Substitutions in a minibinder against the Pediococcus pentosaceus major tail protein

The target is the major tail protein from Pediococcus pentosaceus, or possibly one domain of it, and the binder is a 74-residue miniprotein.

Target sequence: MAEKYGFRKAITALMDKDTEQIITGADKGLSENGLFTIDASTSKGVISGAITGLAPTQTKVYGSDAVVDIIAQGTGAVSLTLAANDIPMQILGKLSGMDYDAATGAYKLGKDSKPPFSVVDLVSTDGDKHPIHFALYKGKFGPEEVSLNTNQDQVNRATDSVTFSAVNRNSDGFVYAMYVEDETHKEEDILKDIFKGYTSTPAVPASK

Starting binder: SDPPGANQMRISGIPDERLKRRILRILKELFGDDYDETEYFDEERGRIVVVVNAWMPERRFMRIVDEFVRRLKQ

This is the structural model for those sequences.
Amino acid sequence: MAEKYGFRKAITALMDKDTEQIITGADKGLSENGLFTIDASTSKGVISGAITGLAPTQTKVYGSDAVVDIIAQGTGAVSLTLAANDIPMQILGKLSGMDYDAATGAYKLGKDSKPPFSVVDLVSTDGDKHPIHFALYKGKFGPEEVSLNTNQDQVNRATDSVTFSAVNRNSDGFVYAMYVEDETHKEEDILKDIFKGYTSTPAVPASK
Amino acid sequence: SDPPGANQMRISGIPDERLKRRILRILKELFGDDYDETEYFDEERGRIVVVVNAWMPERRFMRIVDEFVRRLKQ
């Protein structure tokens, strides 16, 4: 589906599991305003994004003998495979829950590591000549898949491939949405809806 | 292989705090520290909802869910 449209950029942020607001600040979040954009300026561009399982592949519904209803969804219900060039290691580490060891510069994944929740927006260059946003409202990135090749010319670039497992947001129960930018639905308003708590960057301070 | 990913269980229609506490206790016994839970109140129905998110292989998660249901019926 995503390969049907030109792929311009991906935008992501860490989010709080309870409030479902994005996490801001360069220390705890991905950036001061919380958003990190994967494009030509930050990662040498996106390569592909494929969203699959927009119907659950395994869902269990249990009838309750008493008073509760139980619905369980597995990891393959809705997922994204995202491939991009040279995503910064500090971003990959935060998205996948790796521990950074400043003494060695290592990003470490252990038995107690688990990825934080995040939100993802895939932005197209096509569709009715207006950008289309493919949003996954809540989920987790797993560790990057590393592929190393030795015998290819100019196509043997370092490629980061990560898988995102989506779940439903508690606040509204949605997992996925499409937004079309147009005269009345501008990118900033779409981002505010996808990335709850996102605010526009203040005006740039005067130069000294 | 069976890689880990995000799994979710939604437990809704919980009528009171007593049943909620029993649910939370069983969840802790079965998941240990390998889960997160969020709870909220469904104002329209006057019932509590507990949402469990677990980062683990799907087969492990579904086996735990089956055992949770079994214990809850006890």

The site centers on an exposed target strand running from Val68 to Gln73, which pairs backbone to backbone with the binder's first strand. The binder's second helix lies over target Tyr62, Ile70 and Ala72, while its other strands face a patch around target Phe117, Lys140 and Asn170. All structures and binding outcomes here are computed, and none has been measured. Each variant is built on the best design so far, called the parent, and compared with it.

Placing p.Gln8Glu in the starting binder produces much looser predicted binding. Binder Gln8 sits in the first strand, where it pairs with target Gln73, rests against Val167 and hydrogen bonds to the backbone of Asn168. The variant cannot be placed reliably on the target, so there are no new contacts to read. Glutamate keeps the shape but adds a charge and cannot donate a side-chain hydrogen bond, which may be costly here.

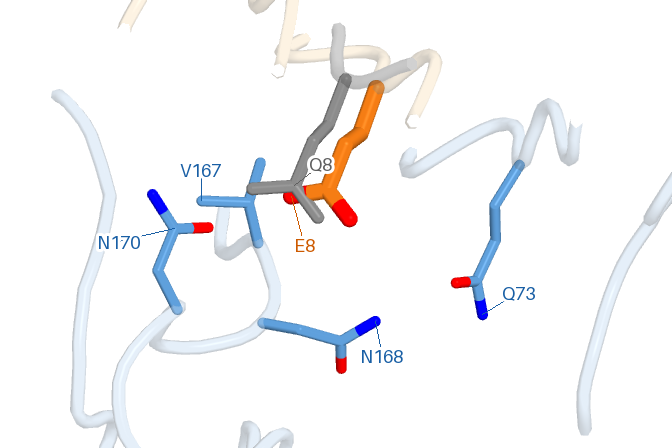
Binder p.Gln8Glu near target Gln73, Val167 and Asn168, with the old side chain in gray, the new one in orange and target residues in blue. Only one of the repeated predictions is pictured each time, with dashes for its possible hydrogen bonds; the description keeps to bonds found in a majority of the models.

When p.Ile14Tyr is introduced into the parent, modelled binding declines. In the loop after the first strand, binder Ile14 grazes target Val68, whereas tyrosine grazes Val67. Binder Asp36 and Arg47 pick up polar contacts, but Ile11 comes away from target Val68. The ring may disturb the packing at this end of the paired strands.

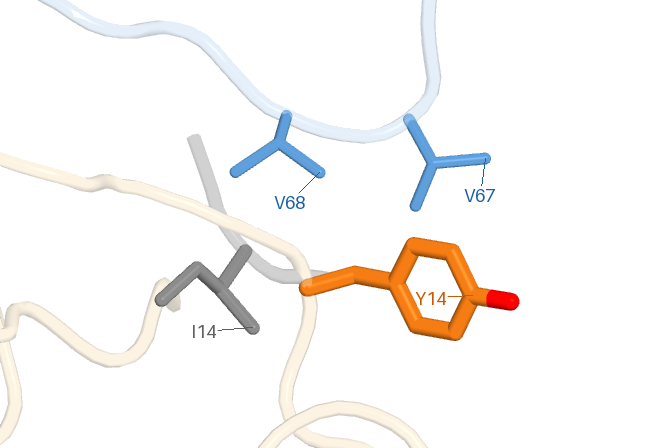
Binder p.Ile14Tyr with target Val67 and Val68.

The predicted effect of p.Pro15Tyr on binding is unfavorable. Proline and tyrosine both lie against target Val67, so the contacts do not explain the difference. One possibility is that proline's rigidity helps hold the binder's loop in shape.

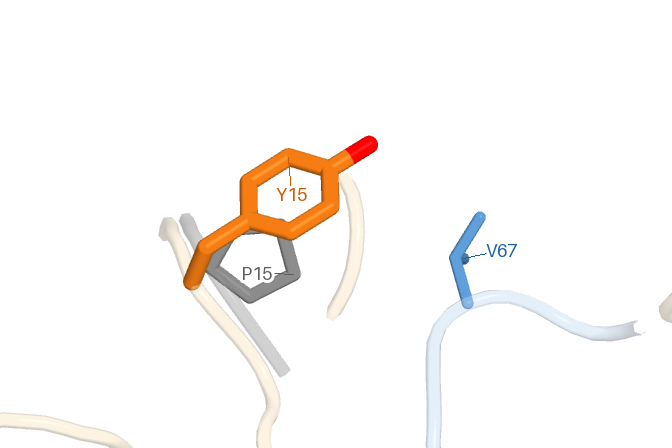
Binder p.Pro15Tyr with target Val67.

The computed grip of the p.Ala6Ile variant on the target loosens. Binder Ala6, at the start of the first strand, touches target Lys140 and Ser165. Isoleucine also reaches Phe117 and Val167, and its backbone hydrogen bonds to Thr75. A wider footprint therefore does not guarantee a gain. Perhaps a side chain that branches right next to the backbone fits awkwardly here.

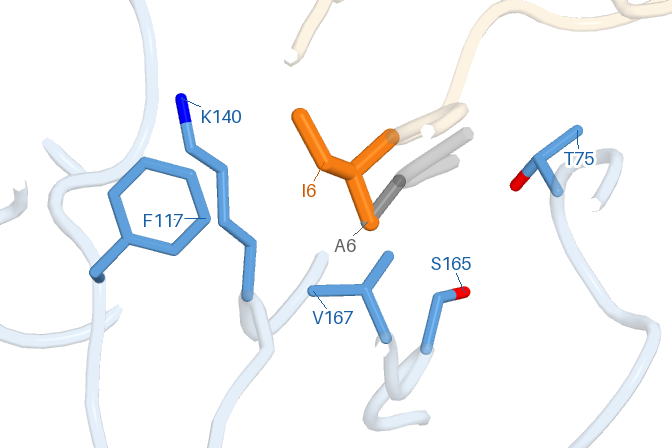
Binder p.Ala6Ile with target Thr75, Phe117, Lys140, Ser165 and Val167.

Compared with the parent, p.Asn53Gln gives far weaker predicted binding. Binder Asn53, in the third strand, sits against target Phe117, and with glutamine the modelled complex becomes too uncertain to interpret. The amide is unchanged and the side chain is just one carbon longer, which suggests little room for extra length.

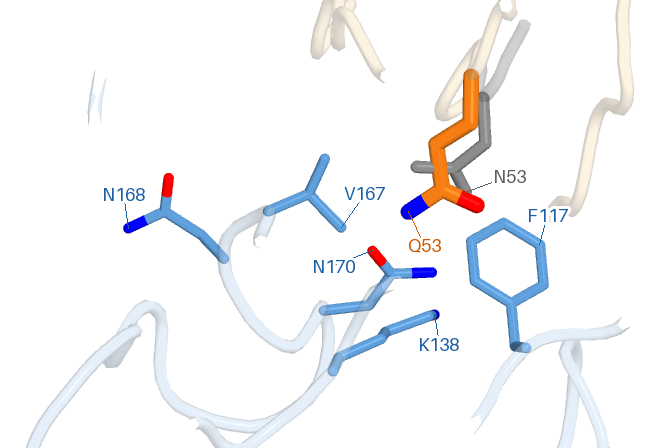
Binder p.Asn53Gln near target Phe117, Lys138 and Asn170.

When p.Gln8Trp enters the parent, expected binding falls sharply. Again no dependable arrangement of the two chains emerges. A bulky indole probably cannot stand in for glutamine between target Gln73, Val167 and Asn168. Together with the glutamate result, this suggests that binder position 8 is selective for both size and chemistry.

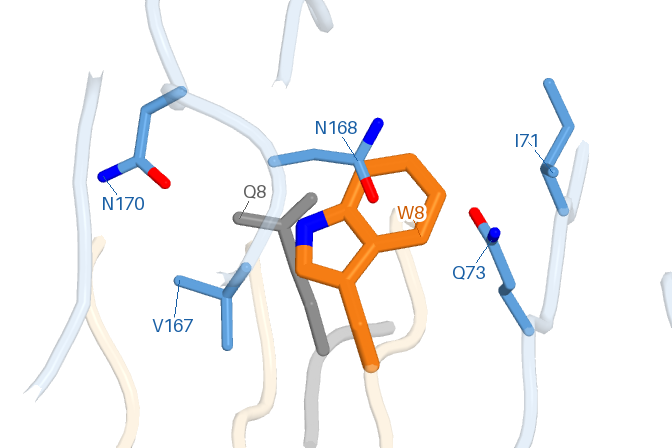
Binder p.Gln8Trp near target Gln73, Val167 and Asn168.

The combination of p.Ala6Leu, p.Ile26Leu, p.Thr38Tyr and p.Val69Ile is predicted to be favorable, and this variant becomes the parent. Binder Leu6 keeps alanine's contacts with target Lys140 and Ser165 and extends to Phe117, Gly139 and Val167. It covers much the same surface as isoleucine did, but branches farther from the backbone, which may suit the space better. Binder position 26, in the first helix, stays clear of the target with either side chain.

In the binder's second strand, Tyr38 trades threonine's hydrogen bond to target Asp18 for packing and a hydrogen bond with Asn170. In its second helix, Ile69 leans on target Ile70 where valine leaned on Tyr62, and binder Met62 loses touch with target Gln73. Because the substitutions arrive together, none can be credited individually.

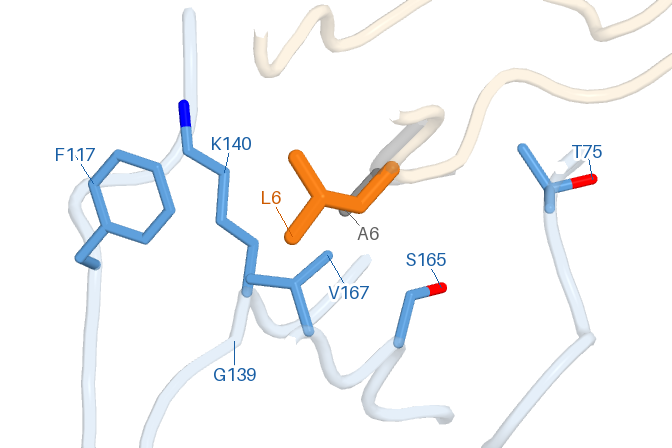
Binder p.Ala6Leu with target Phe117, Gly139, Lys140, Ser165 and Val167.

The modelled grip of the p.Phe61Ile variant loosens greatly. Binder Phe61, in the second helix, only brushes target Ala72 and Gln73, and isoleucine makes no lasting contact. Its neighbors shift too: binder Val65 leaves target Ala72, and binder Glu58 gives up a hydrogen bond to the backbone of target Thr75 while gaining a salt bridge to Lys60. So large a loss from so light a contact suggests that the ring helps seat the helix.

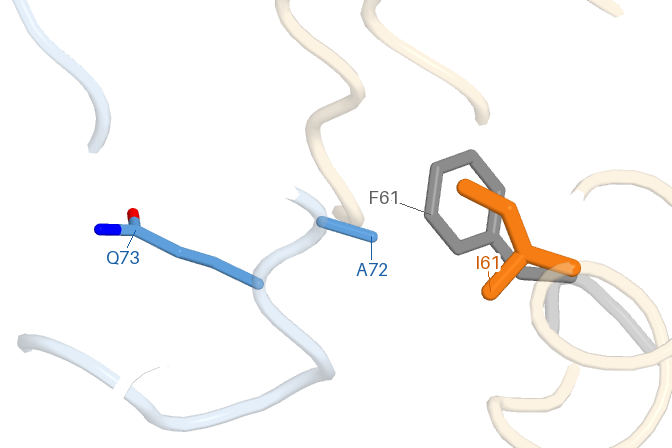
Binder p.Phe61Ile with target Ala72 and Gln73.

Relative to the parent, p.Glu37Arg produces roughly equivalent predicted binding and is not kept. Either side chain at this second-strand position only skims target Asp18, though binder Met62 regains target Gln73. Reversing the charge near an acidic residue might seem useful, but no salt bridge forms.

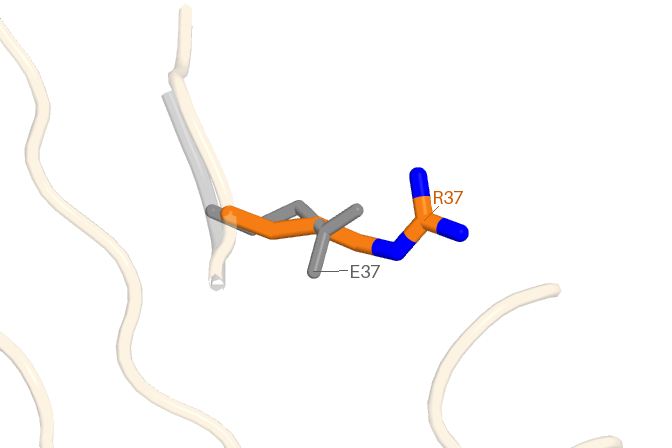
Binder p.Glu37Arg, with no target residue near enough to be drawn.

When p.Gly13Pro, p.Arg22Lys, p.Tyr38Thr and p.Ile69Val are introduced together, computed binding holds steady. Binder Pro13, like glycine, stays at the fringe of target Val67 and Val68, now also skimming Asp69, and binder position 22 remains away from the interface. The restored Thr38 leaves target Asn170 to hydrogen bond with Asp18 and the backbone of Lys17, and the restored binder Val69 touches target Tyr62 and Ile70. Binder Leu6 gains backbone hydrogen bonds, while Trp55 loses target Pro115. The result hints that Tyr38 and Ile69 are not essential, although the accompanying changes could mask a loss. The parent stands.

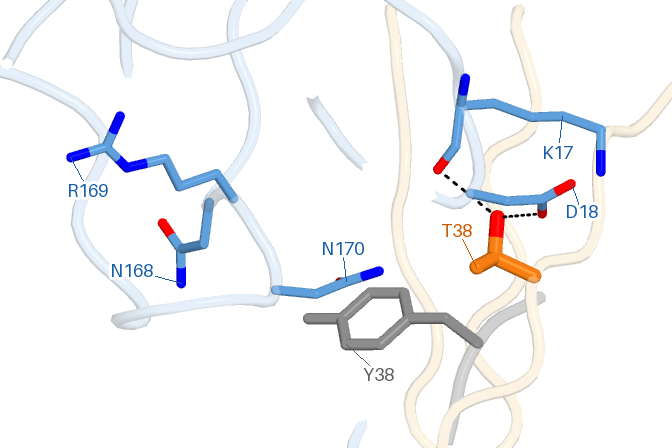
Binder p.Tyr38Thr with target Lys17, Asp18 and Asn170.

For p.Glu58Lys the predicted effect is favorable, and the substitution is carried forward. In the binder's second helix, lysine keeps glutamate's packing against target Gly74 but drops its hydrogen bond to the backbone of Thr75. The new contacts are in the first strand: binder Leu6 and Asn7 engage target Thr75, and binder Arg10 bonds to the backbone of target Arg169, though Leu6 eases off Ser165. Lysine forms no salt bridge with the target, so its benefit may be indirect, letting the strand settle against the Thr75 loop.

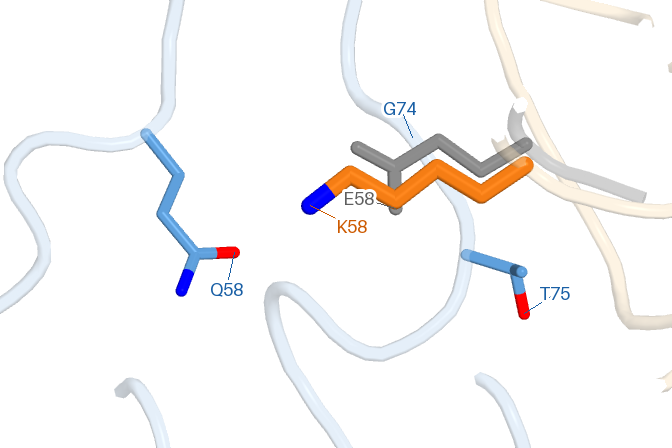
Binder p.Glu58Lys with target Gln58, Gly74 and Thr75.

The expected grip of the p.Leu19Phe variant neither tightens nor loosens appreciably. Binder Leu19, in the first helix, lightly meets target Ala66 and Val68, while phenylalanine sits firmly against Val67 and Val68. Extra hydrophobic contact at this edge seems to add little, and leucine stays.

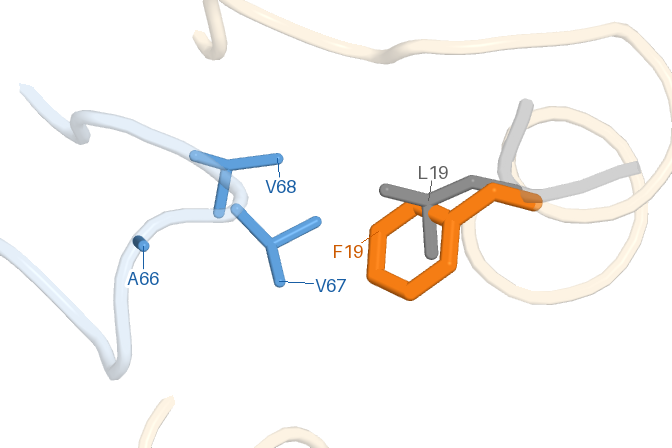
Binder p.Leu19Phe with target Ala66, Val67 and Val68.

The p.Ile11Leu substitution yields about the same modelled binding as the parent and is set aside. Both isomers cover target Val68 and Ile70 from the first strand, although binder Met62 slips off target Ala72. This hydrophobic surface appears to accept either shape.

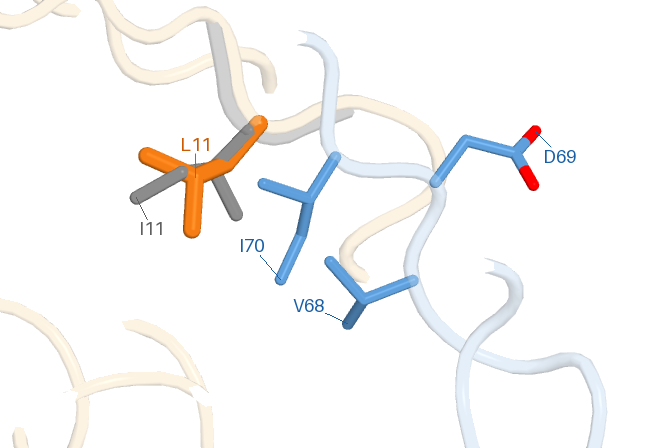
Binder p.Ile11Leu with target Val68, Asp69 and Ile70.

With p.Asp33Gln in the parent, predicted binding is essentially unchanged. Binder Asp33, in a loop, is only just in reach of target Lys114, and the variant hydrogen bonds to that residue through the binder's backbone. Such a peripheral, probably solvent-exposed bond may be worth little. Aspartate is retained.

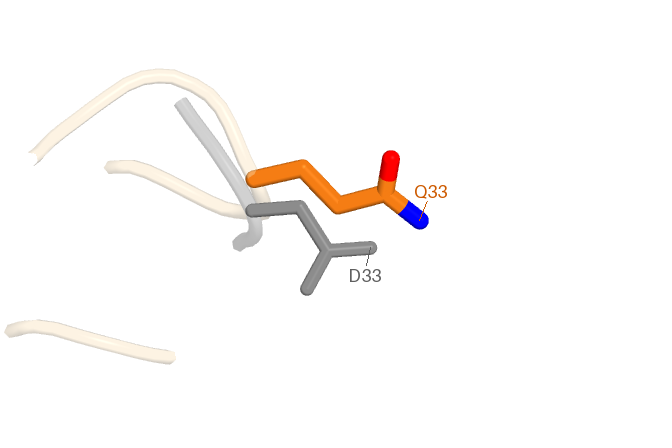
Binder p.Asp33Gln, shown alone because no target residue lies close enough.

The computed effect of p.Asn53Asp is favorable, making this variant the new parent. Binder Asn53 at this stage lies against target Phe117 and hydrogen bonds to Asn170. Aspartate keeps the Phe117 contact and replaces the hydrogen bond with a salt bridge to target Lys138. Elsewhere, the backbone of binder Leu6 bonds to target Ser165, and binder Arg10 releases target Arg169. Unlike glutamine, aspartate preserves asparagine's length, so it plausibly adds a complementary charge without crowding.

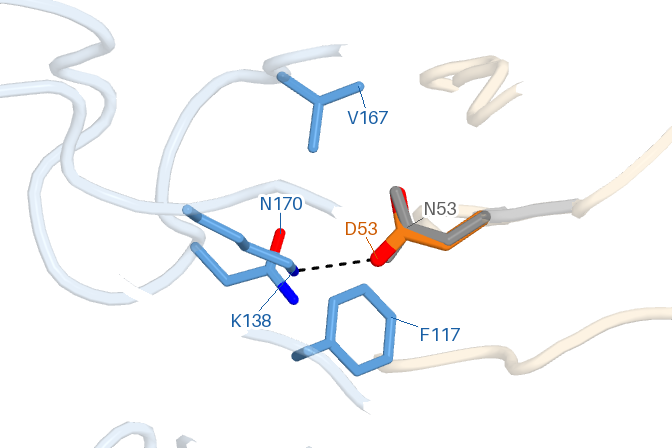
Binder p.Asn53Asp with target Phe117, Lys138 and Asn170.

The predicted grip of the p.Tyr38Glu variant loosens markedly. Binder Tyr38 rests on target Lys17 and Asn170. Glutamate hydrogen bonds to Asn170 and forms a salt bridge with Lys138, but it also comes close to the like charge of target Glu20. Binder Asp53 loses its own bridge to Lys138, Leu6 leaves target Phe117, and Gln8 loses its bond to target Asn168. New contacts from binder Tyr35 and Asp36 do not compensate. Repulsion and competition for the same lysine could explain why an acid fares poorly where neutral threonine and tyrosine are tolerated.

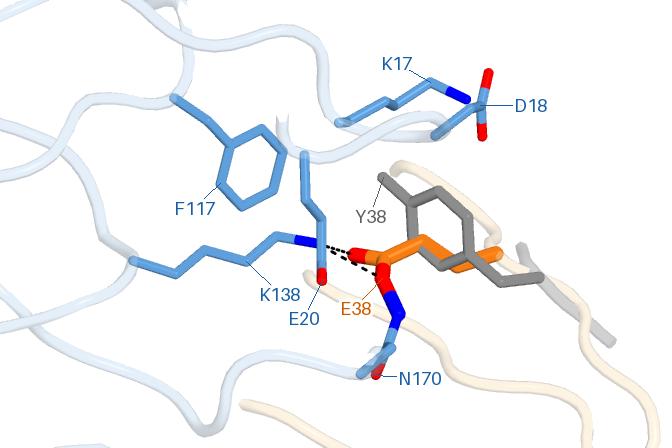
Binder p.Tyr38Glu with target Lys17, Glu20, Lys138 and Asn170.

Set against the parent, p.Asn7His produces looser modelled binding. Binder Asn7 nestles against target Gly74 and Thr75 and hydrogen bonds to the Thr75 backbone, whereas histidine only grazes Gln73, Gly74 and Val167. Binder Leu6 also loses its backbone bonds to target Thr75 and Ser165, and Leu19 leaves target Val67. The ring seems to fit this loop less closely than the small amide, unsettling the adjoining strand.

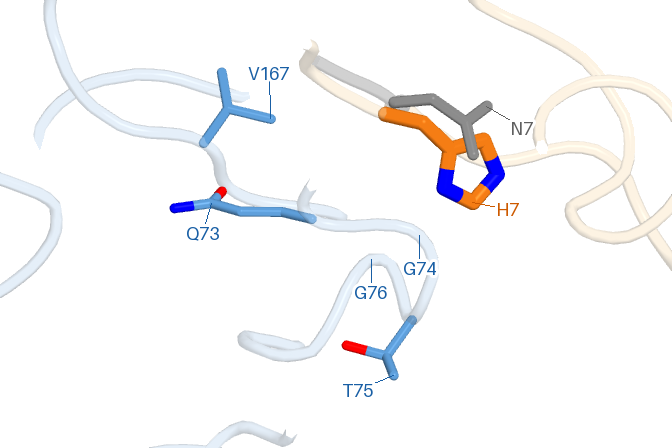
Binder p.Asn7His with target Gln73, Gly74, Thr75 and Val167.

The best design overall carries p.Ala6Leu, p.Ile26Leu, p.Thr38Tyr, p.Asn53Asp, p.Glu58Lys and p.Val69Ile. It is predicted to bind far better than the starting binder, and its interface is modelled with confidence.

Final binder: SDPPGLNQMRISGIPDERLKRRILRLLKELFGDDYDEYEYFDEERGRIVVVVDAWMPKRRFMRIVDEFIRRLKQ

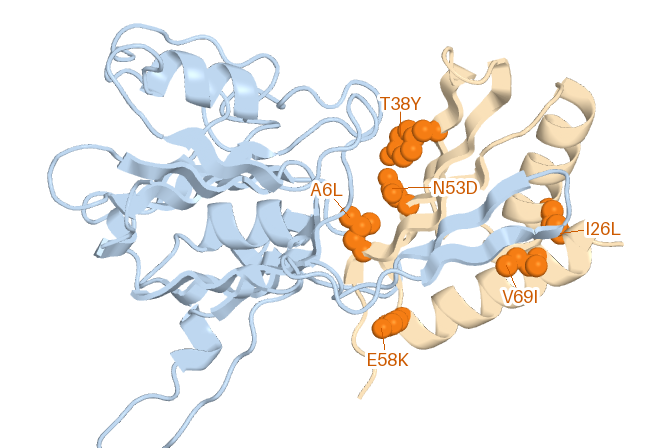
The whole final complex, with the target in pale blue, the binder in pale orange and the side chains that differ from the start as orange spheres.

For this target, the predictions favor a binder strand that pairs through positions 8, 10 and 12 with target Gln73, Ile71 and Asp69. Along that strand they favor the small amide of Asn7, the neutral amide of Gln8, and isoleucine or leucine at position 11 over target Val68 and Ile70. Binder Leu6 spans target Phe117, Lys140 and Val167, though its benefit is never isolated. Beside the strand, they favor a short acid at binder position 53 facing target Lys138, a neutral threonine or tyrosine at 38, lysine over glutamate at 58, and phenylalanine at 61. Binder Trp55 lies on target Pro115 and Lys140, and binder Met62, Val65, Phe68 and Ile69 supply a hydrophobic face for target Tyr62, Ile70 and Ala72.

In the binder, the predictions disfavor an acid or a bulky ring at position 8, extra length at 53, glutamate at 38, isoleucine at 6 or 61, histidine at 7, and tyrosine at 14 or 15. The changes tried at the rim, at binder positions 19, 33 and 37, make little computed difference. Added contacts appear most useful when they fit the available space and leave the strand pairing and its neighboring hydrogen bonds intact.